Engineer: The starting design is a 63-residue minibinder against alpha-L-arabinofuranosidase.

The target sequence is: MWVICDAENCHLFSSDANGHLYRSQTTLANFPSGFDNTVIALSDTDKNNLYEASNVYRVEGGDYVLLVEAIGTDNARYFRSWTATSLSGTWTPLAATESEPFAGSRNVAFSGPSWTKSISHGEVVRENTDQTLTISPCKLQYLYQGVSPTASGDYNALPWQLALLTQTNSAC

The binder sequence is: GHIPSFLSRKNRRRMRILLDFLYEYYPSHGEEMILEFVIVANEDISDEEMKKEFEEVKKKYKQ

Modelled complex:
Amino acid sequence: MWVICDAENCHLFSSDANGHLYRSQTTLANFPSGFDNTVIALSDTDKNNLYEASNVYRVEGGDYVLLVEAIGTDNARYFRSWTATSLSGTWTPLAATESEPFAGSRNVAFSGPSWTKSISHGEVVRENTDQTLTISPCKLQYLYQGVSPTASGDYNALPWQLALLTQTNSAC
Amino acid sequence: GHIPSFLSRKNRRRMRILLDFLYEYYPSHGEEMILEFVIVANEDISDEEMKKEFEEVKKKYKQ
């Protein structure tokens, strides 16, 4: 579950791990109660493309970015991204393919050996604590977990380790 | 089997604690400090011990 608020409402995003990302909302005055008007914010016929973790942020300048964890054709976890001009609006693909993702083994450079093929359960490091969840578009820092490409077994039993991804291609 | 507490669940909890620490000390978190938090969060220690080490890292970088 992920909560982000704008000037009028708080919005709740939740995945069913079955190819849907839902959004409901309540007023700021009613928050944390009164979430209703549930809609499908994103859908995909392949549940692997909208699988698990989601993040929603306001980008300085007014637009929003939505991140969703997906399972690739190589069984590695990665993140896809979308953008919208409002939290209740239409989400447009941004970096939303396995070959050109928001964050995955195909577009991440490692400072040492490539120690993981998966980028899983990430969050952007933010400089504020308010409920708008505002991030700078410049030099993003993304905390995530990775694991050896040779590890096998159930996802929750794998030897995941925390790591930091820093954006290197920012135009700021 | 049963649903044991696994590393992924531990890491998500620790990531939340780490981010809460960074938010509290808002203007002073450069990449080097965040990496030290990450190293601590990967240690085989309790969450209480991890929070104590986080406080020491913050002292190191607040000067």
């Amino acid at each position: 579950m992920w909560v982000i608020c704008d000037a009028e409402n708080c919005h709740l995003f939740s995945s069913d791990a079955n190819g849907h990302l839902y959004r409901s909302q309540t007023t700021l005055a009613n928050f944390p109660s009164g979430f209703d008007n549930t809609v499908i914010a994103l859908s995909d016929t392949d549940k692997n493309n909208l699988y698990e973790a989601s993040n929603v942020y306001r980008v300085e300048g007014g637009d929003y970015v939505l991140l969703v964890e997906a399972i690739g054709t190589d069984n590695a976890r990665y993140f896809r991204s979308w953008t919208a001009t409002s939290l209740s609006g239409t989400w447009t693909p941004l970096a939303a393919t396995e070959s050109e993702p928001f964050a995955g083994s195909r577009n991440v450079a490692f400072s040492g050996p490539s120690w993981t093929k998966s980028i899983s359960h990430g969050e952007v490091v933010r400089e504020n604590t308010d409920q708008t969840l505002t991030i700078s578009p410049c030099k993003l820092q993304y905390l995530y977990q990775g694991v050896s490409p040779t590890a096998s077994g159930d996802y929750n039993a794998l030897p995941w380790q925390l790591a930091l991804l820093t954006q290197t291609n920012s135009a700021c | 089997g049963h649903i044991p507490s696994f590393l992924s669940r531990k890491n998500r909890r620790r990531m939340r604690i780490l981010l809460d620490f960074l938010y509290e000390y808002y203007p002073s978190h450069g990449e080097e400090m965040i990496l030290e938090f990450v190293i601590v969060a990967n240690e085989d220690i309790s969450d209480e011990e991890m929070k104590k080490e986080f406080e020491e890292v913050k002292k190191k970088y607040k000067q």

How does it sit?

Analyst: The binder's opening loop touches target Asn156, Pro159 and Trp160. Its first helix lies across the strands carrying target His121, Glu123 and Leu143, and its second covers target Leu162 and Leu164. All structures and binding effects here come from computation, not experiment.

Engineer: Round 1 makes p.Arg14His, p.Arg16Leu and p.Tyr26Phe in the binder. In the first helix, Arg14 grazes target Leu162 and Arg16 forms a salt bridge with target Glu123, while loop residue Tyr26 touches target Glu127. Gain, loss or neutral?

Analyst: A predicted loss. His14 still grazes Leu162, but Leu16 and Phe26 have no steady contacts. Losing the salt bridge may contribute.

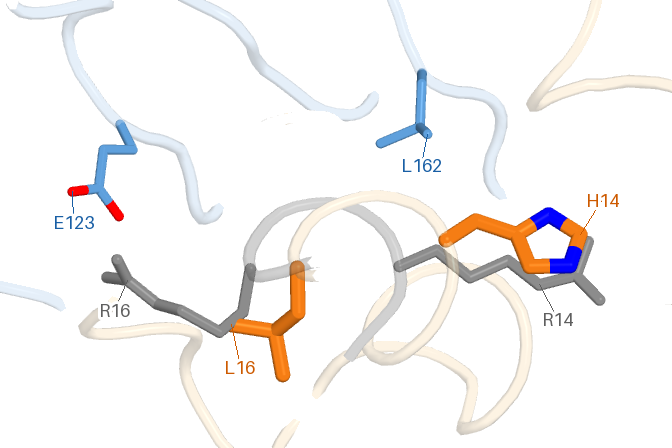
Binder p.Arg16Leu and p.Arg14His with target Glu123 and Leu162; old side chains are gray, new ones orange and target residues blue. In every panel, a dashed line is a polar contact in that particular model; the discussion ignores those that don't recur across predictions.

Engineer: Round 2 tries p.Arg12Gln and p.Leu19Glu in the first helix. Arg12 rests on target His121, and Leu19 on target Glu123, Val125 and Leu143. What's the likely effect?

Analyst: Likely a loss in binding. Gln12 hardly reaches His121, and Glu19 trades nonpolar packing for a negative charge beside Glu123, which probably repels it.

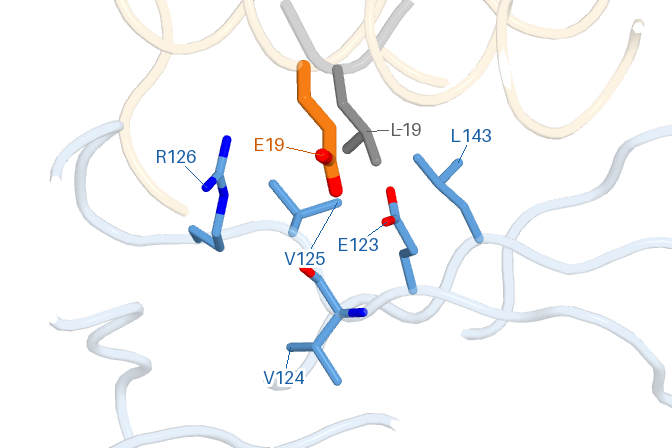
Binder p.Leu19Glu with target Glu123, Val125 and Leu143.

Engineer: Round 3 combines p.Leu7Met, p.Arg14Ile and p.Ala41Val. Loop residue Leu7 touches target Pro159, while Arg14 and second-helix Ala41 skim target Leu162. How does it compare with the parent sequence, our best so far?

Analyst: It is predicted to bind far more weakly. No reliable placement emerges, so contacts cannot explain why.

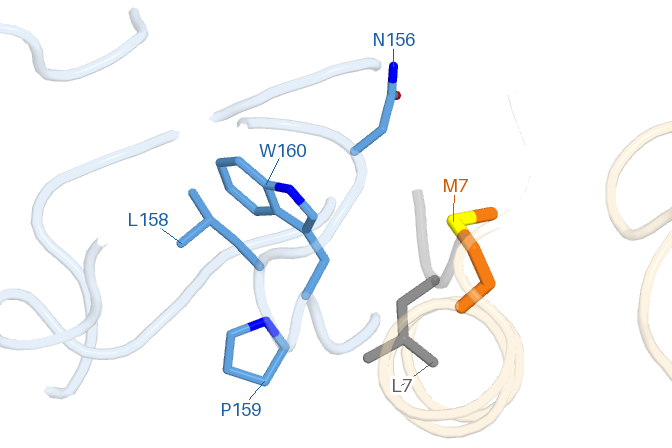
Binder p.Leu7Met, overlaid on the parent's pose, with target Pro159 and Trp160.

Engineer: Round 4 brings p.Leu18Tyr and p.Leu22Phe in the first helix and p.Leu35Phe in the second. Leu18 brushes target Leu143, Leu22 meets target Val125, and Leu35 covers target Leu164. Is this a gain-of-binding variant?

Analyst: No, predicted binding falls sharply, and the binder's position is uncertain. Three aromatic rings may crowd spaces that suit leucine.

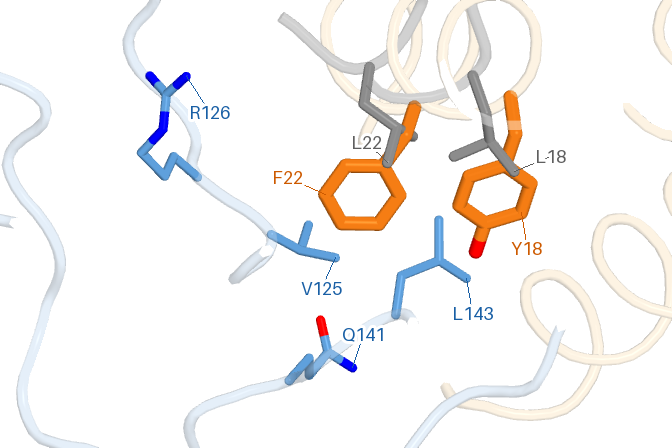
Binder p.Leu22Phe and p.Leu18Tyr with target Val125 and Leu143.

Engineer: Round 5 has p.Leu7Phe, p.Arg14Asn and p.Met15Phe. Leu7 meets target Pro159, Arg14 grazes target Leu162, and first-helix Met15 nestles among target Gly122, Glu123, Leu143, Tyr144 and Leu162. How would you label it?

Analyst: A large predicted loss, without a dependable pose. A rigid ring may fit that hollow less well than flexible methionine, though the other mutations could be responsible.

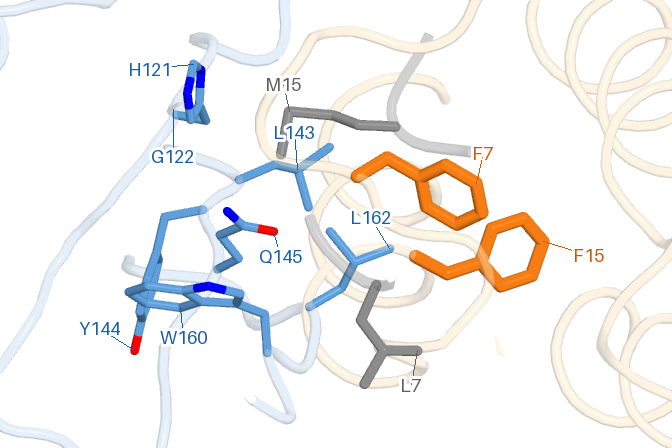
Binder p.Met15Phe and p.Leu7Phe, overlaid on the parent's pose, with target Gly122, Leu143 and Trp160.

Engineer: Round 6 makes p.Phe6Trp, p.Asn11Ser and p.Arg12Tyr. Loop residue Phe6 touches target Asn156, first-helix Asn11 hydrogen-bonds to target Gln145 and the Trp160 backbone, and Arg12 rests on target His121. What effect do you expect?

Analyst: Likely a gain in binding, and this becomes the parent sequence. Trp6 lies against target Glu52, Ala53 and His121, Tyr12 also meets His121, and Ser11 keeps the Gln145 bond. Binder Arg9 now bonds to target Tyr155 and leans on Trp160. The loop seems better seated, but no single mutation can take the credit.

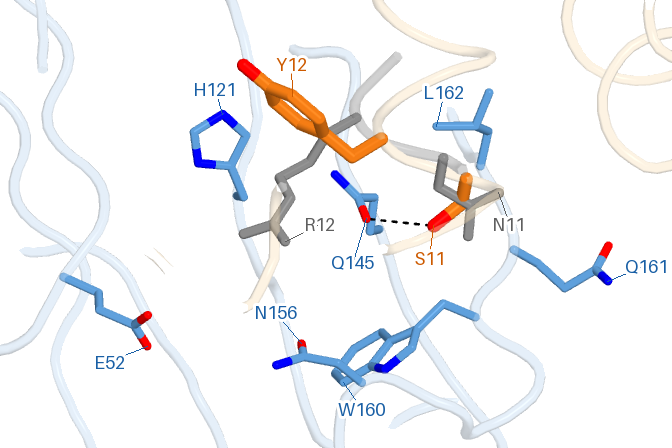
Binder p.Asn11Ser and p.Arg12Tyr with target His121, Gln145 and Trp160.

Engineer: Round 7 pairs p.Arg14Asp with p.Tyr23Lys. Arg14 skims target Leu162. Tyr23, late in the first helix, bonds to the backbone of target Val124 and Arg126 and lies against Arg126 and Thr129. How does it compare?

Analyst: Modelled binding is much weaker, with no trustworthy placement. Lysine could be repelled by Arg126, and aspartate may destabilize the helix.

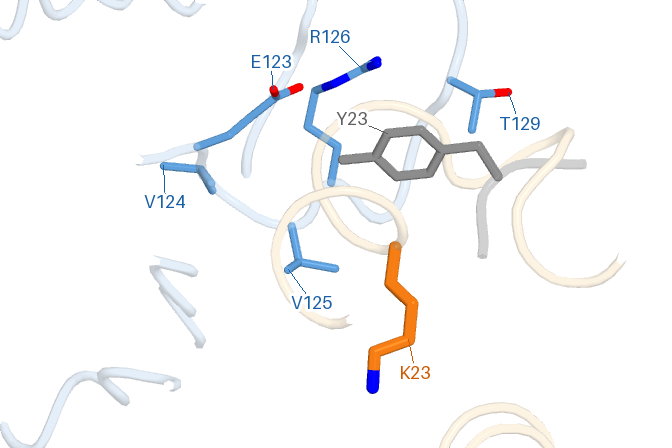
Binder p.Tyr23Lys, overlaid on the parent's pose, with target Val124, Arg126 and Thr129.

Engineer: Round 8 tries p.Trp6Phe, p.Ser11Gln and p.Leu18Phe. Trp6 contacts target Glu52, Ala53 and His121, Ser11 bonds to target Gln145, and Leu18 brushes target Leu143 and Leu162. Does it gain binding?

Analyst: No, the prediction is about neutral, so the parent stays. Phe6 keeps the same partners, Gln11 touches Gln145 without the bond, and Phe18 rests on Leu143. Binder Arg9 loses its bond to target Tyr155. Similar packing may be enough here.

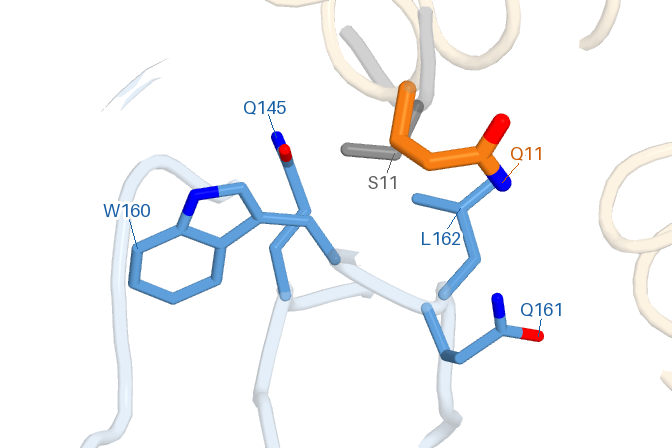
Binder p.Ser11Gln with target Gln145, Trp160 and Leu162.

Engineer: Round 9 introduces p.Tyr12Lys and p.Leu19Arg. Tyr12 sits on target His121, and Leu19 on target Glu123 and Leu143. Gain, loss or neutral?

Analyst: A large predicted loss. Lys12 still meets His121 and Arg19 meets Glu123, but Arg19 leaves Leu143. The binder shifts, and its Arg9 loses target Tyr155 and Trp160. Even beside an acid, position 19 seems to prefer a nonpolar side chain.

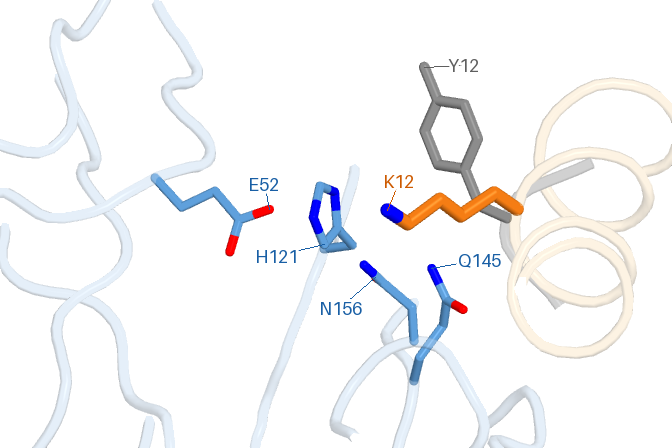
Binder p.Tyr12Lys with target His121 and Gln145.

Engineer: Round 10 combines p.Leu19Lys, p.Pro27Trp and p.Asn42Met. Leu19 covers target Glu123 and Leu143, loop residue Pro27 grazes target Arg126 and Glu127, and second-helix Asn42 bonds to the target Leu162 backbone. What's the likely effect?

Analyst: Likely a steep loss, with no well-defined pose. Charge at 19 is again a suspect, and methionine cannot supply asparagine's hydrogen bond.

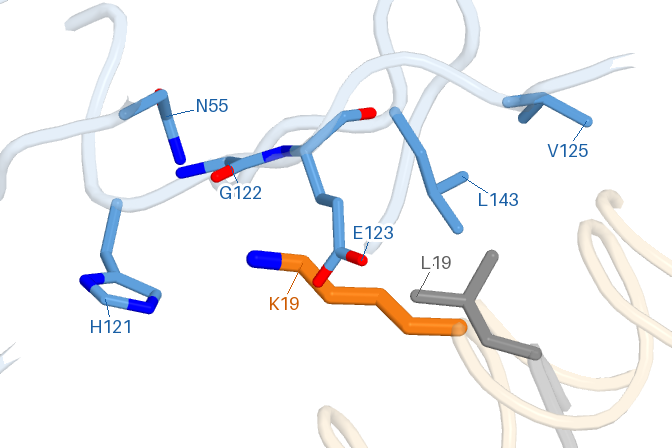
Binder p.Leu19Lys, overlaid on the parent's pose, with target Glu123 and Leu143.

Engineer: Round 11 makes p.Leu19Val and p.Tyr23Met. Leu19 touches target Glu123 and Leu143, and Tyr23 bonds to the target backbone at Val124 and Arg126. How does it bind?

Analyst: About as well as the parent in the prediction, so neither mutation is kept. Val19 retains Glu123, Met23 lies against Arg126, and binder Met15 adds contact with target His121 and Glu123. That packing may offset the lost bonds.

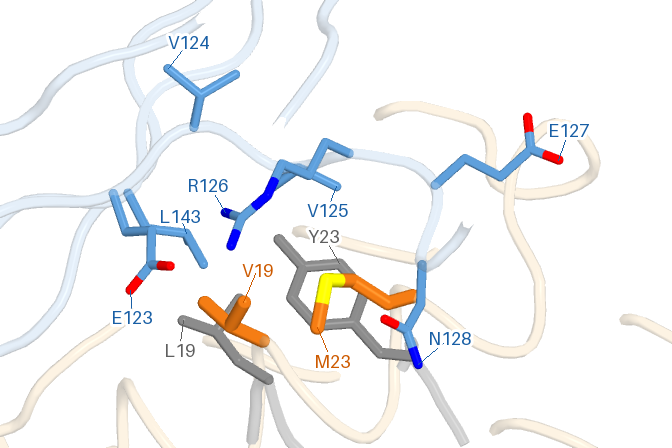
Binder p.Tyr23Met and p.Leu19Val with target Glu123, Arg126 and Leu143.

Engineer: Round 12 has p.Trp6Arg, p.Arg14Met and p.Ser28Lys. Trp6 lies against target Glu52, Ala53 and His121, Arg14 skims target Leu162, and loop residue Ser28 brushes target Glu127. Should it count as a gain?

Analyst: No, it is predicted to lose heavily, and its placement is unresolved. Position 6 may need a ring. Every variant replacing Arg14 has also fared worse, though always with other mutations.

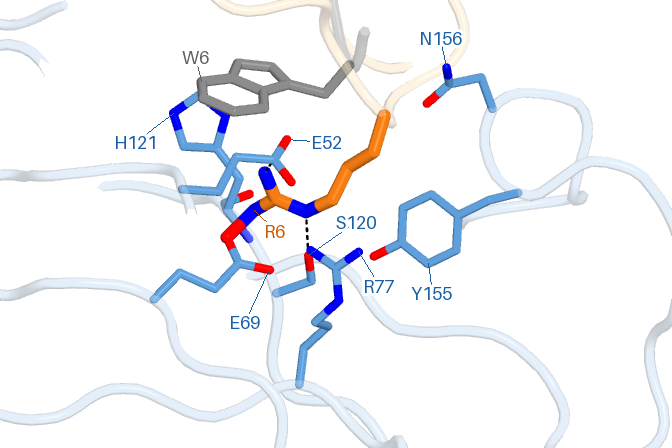
Binder p.Trp6Arg with target Glu52 and His121.

Engineer: Round 13 tries just p.Trp6Phe and p.Ser11Gln, giving up the tryptophan on target Glu52, Ala53 and His121 and the serine bonded to target Gln145. Which label fits?

Analyst: Roughly neutral by computation, so the parent stands. Phe6 touches His121 and Gln11 touches target Trp160. Comparison with round 8 suggests that p.Leu18Phe made little difference there.

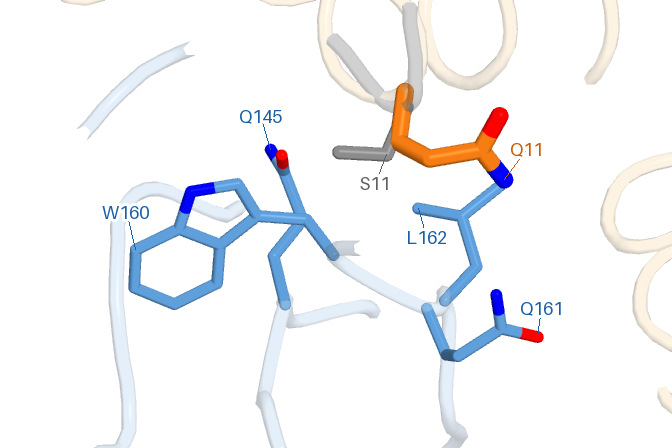
Binder p.Ser11Gln with target Gln145 and Trp160.

Engineer: Round 14 brings p.Trp6Tyr, p.Arg9Lys and p.Met15Phe. Trp6 meets target Glu52, Ala53 and His121. Loop residue Arg9 bonds to target Ser120, Gln145 and Tyr155, and Met15 sits among target Gly122, Leu143 and Leu162. What do you expect?

Analyst: Likely a large loss. Tyr6 keeps only His121, and Phe15 gains neighbors, but Lys9 merely touches target Trp160. Lysine preserves the charge yet lacks arginine's broad spread of hydrogen-bond donors, which may be what this site needs.

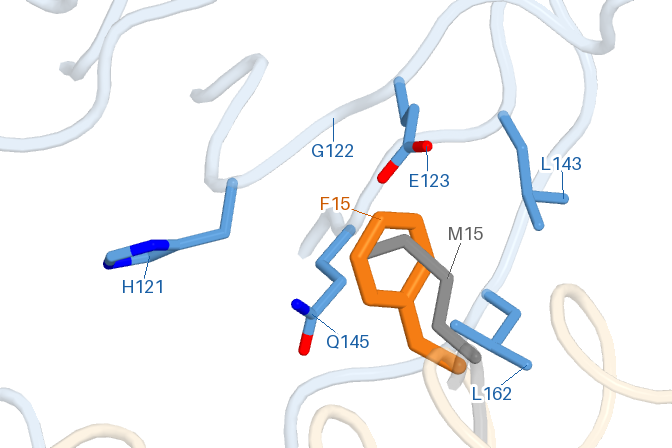
Binder p.Met15Phe with target His121, Gly122, Leu143 and Leu162.

Engineer: Round 15 combines p.His2Gln, p.Arg9Glu and p.Tyr12Met. Near the chain's start, His2 touches target Asp16 and Ala17. Arg9 bonds to target Ser120, Gln145 and Tyr155, and Tyr12 rests on target His121. How does it compare?

Analyst: It is expected to bind far more weakly. Met12 stays on His121, but Gln2 and Glu9 have no lasting contacts. The missing arginine network is a plausible cause.

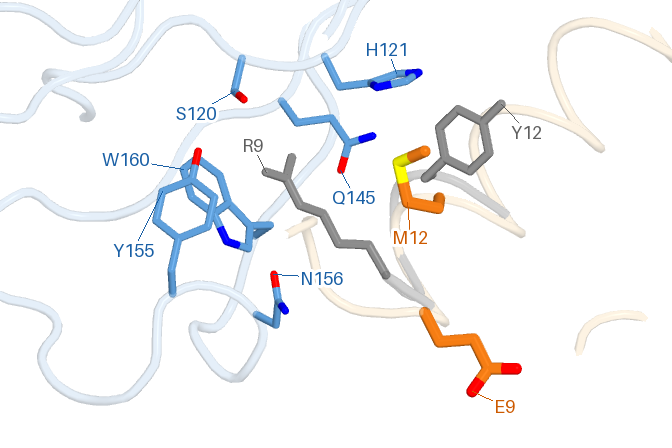
Binder p.Arg9Glu and p.Tyr12Met with target Ser120, His121, Gln145 and Tyr155.

Engineer: Round 16 makes p.Leu19Glu, p.Tyr23Phe and p.Asn42Thr. Leu19 covers target Glu123 and Leu143, Tyr23 bonds to the target backbone at Val124 and Arg126, and Asn42 does so at Leu162. Is it a gain?

Analyst: No, predicted binding drops greatly, and no convincing pose appears. Glutamate probably clashes electrostatically with Glu123, while backbone bonds may be lost too.

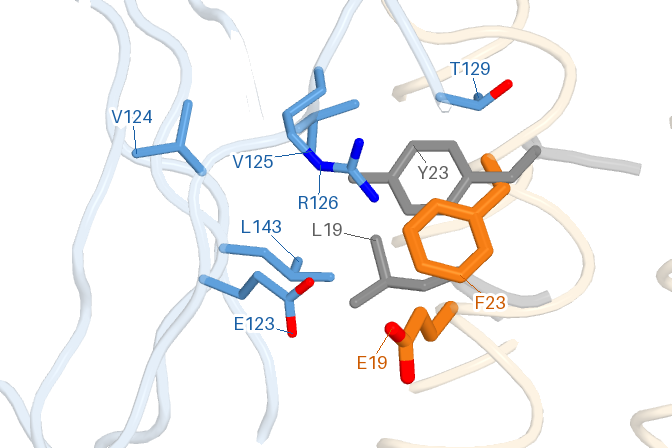
Binder p.Tyr23Phe and p.Leu19Glu, overlaid on the parent's pose, with target Glu123, Arg126 and Leu143.

Engineer: Round 17 pairs p.Ile17Met in the first helix with p.Lys60Glu in the third. Neither original residue steadily touches the target. Gain, loss or neutral?

Analyst: A predicted gain, and both enter the parent sequence. Neither new residue contacts the target steadily, and binder Tyr23 loses its bond to target Val124. The contacts don't explain the improvement.

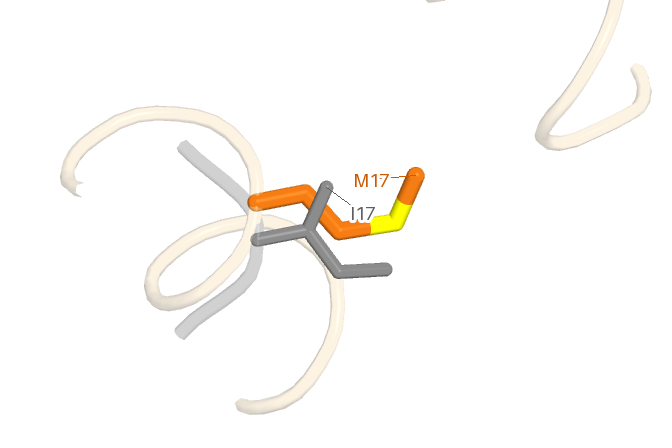
Binder p.Ile17Met, with no target residue close enough to draw.

Engineer: Round 18 tries p.Arg16Gln and p.Tyr23Met. Arg16 forms a salt bridge with target Glu123, and Tyr23 bonds to the target Arg126 backbone and touches Thr129. What's the likely effect?

Analyst: Likely a loss. Gln16 hydrogen-bonds to Glu123, Met23 keeps only Thr129, and binder Ser5 loses target Glu52 and Tyr155. Since Met23 was tolerated in round 11, the missing salt bridge is the likelier cause, although the background differs.

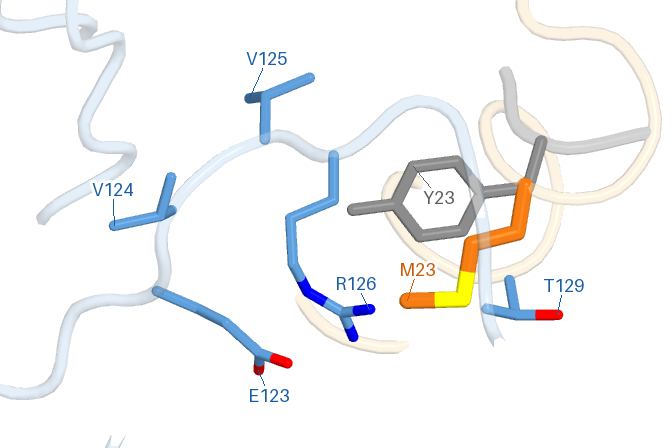
Binder p.Tyr23Met with target Arg126 and Thr129.

Engineer: Round 19 has p.Arg9Glu, p.Tyr12His and p.Leu35Ala. Arg9 bonds to target Ser120, Gln145 and Tyr155, Tyr12 meets target His121, and Leu35 covers target Leu164. How does it bind?

Analyst: Far more weakly than the parent, by prediction. Glu9 has no steady partner, His12 only grazes Gln145, and Ala35 scarcely reaches Leu164. Both lost bonds and lost packing probably contribute.

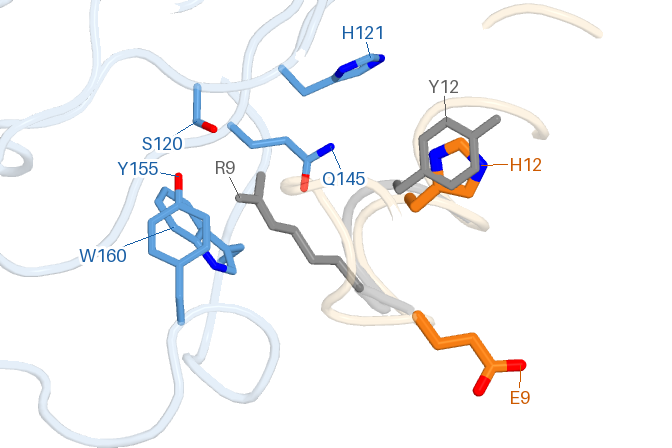
Binder p.Arg9Glu and p.Tyr12His with target Ser120, His121, Gln145 and Tyr155.

Engineer: Which design is best overall?

Analyst: The one from round 17, carrying p.Phe6Trp, p.Asn11Ser, p.Arg12Tyr, p.Ile17Met and p.Lys60Glu. It is predicted to bind far better than the start, with a confidently modelled interface.

Its sequence is: GHIPSWLSRKSYRRMRMLLDFLYEYYPSHGEEMILEFVIVANEDISDEEMKKEFEEVKKEYKQ

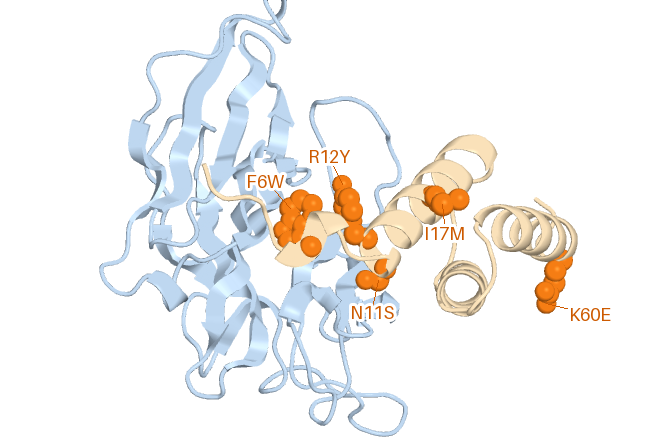
The whole final complex, with the target pale blue, the binder pale orange and side chains that differ from the start as orange spheres.

Engineer: What does this target want from a binder?

Analyst: The predictions favor arginine at binder position 9, bonding to target Ser120, Gln145 and Tyr155, and at 16, pairing with target Glu123. They favor tryptophan or phenylalanine at 6 and tyrosine at 12 around target His121, with serine or glutamine at 11 near target Trp160.

Binder Met15 and a nonpolar residue at 19 suit the patch around target Leu143 and Glu123. The best design also retains Leu35 on target Leu164, and Tyr23 and Asn42 bonded to the target backbone.

The predictions argue against either charge at 19, phenylalanine at 15, and replacing Arg9, even with lysine. Arg14 is safest left alone despite its slight contact. Because mutations always came in groups, these preferences remain inferences.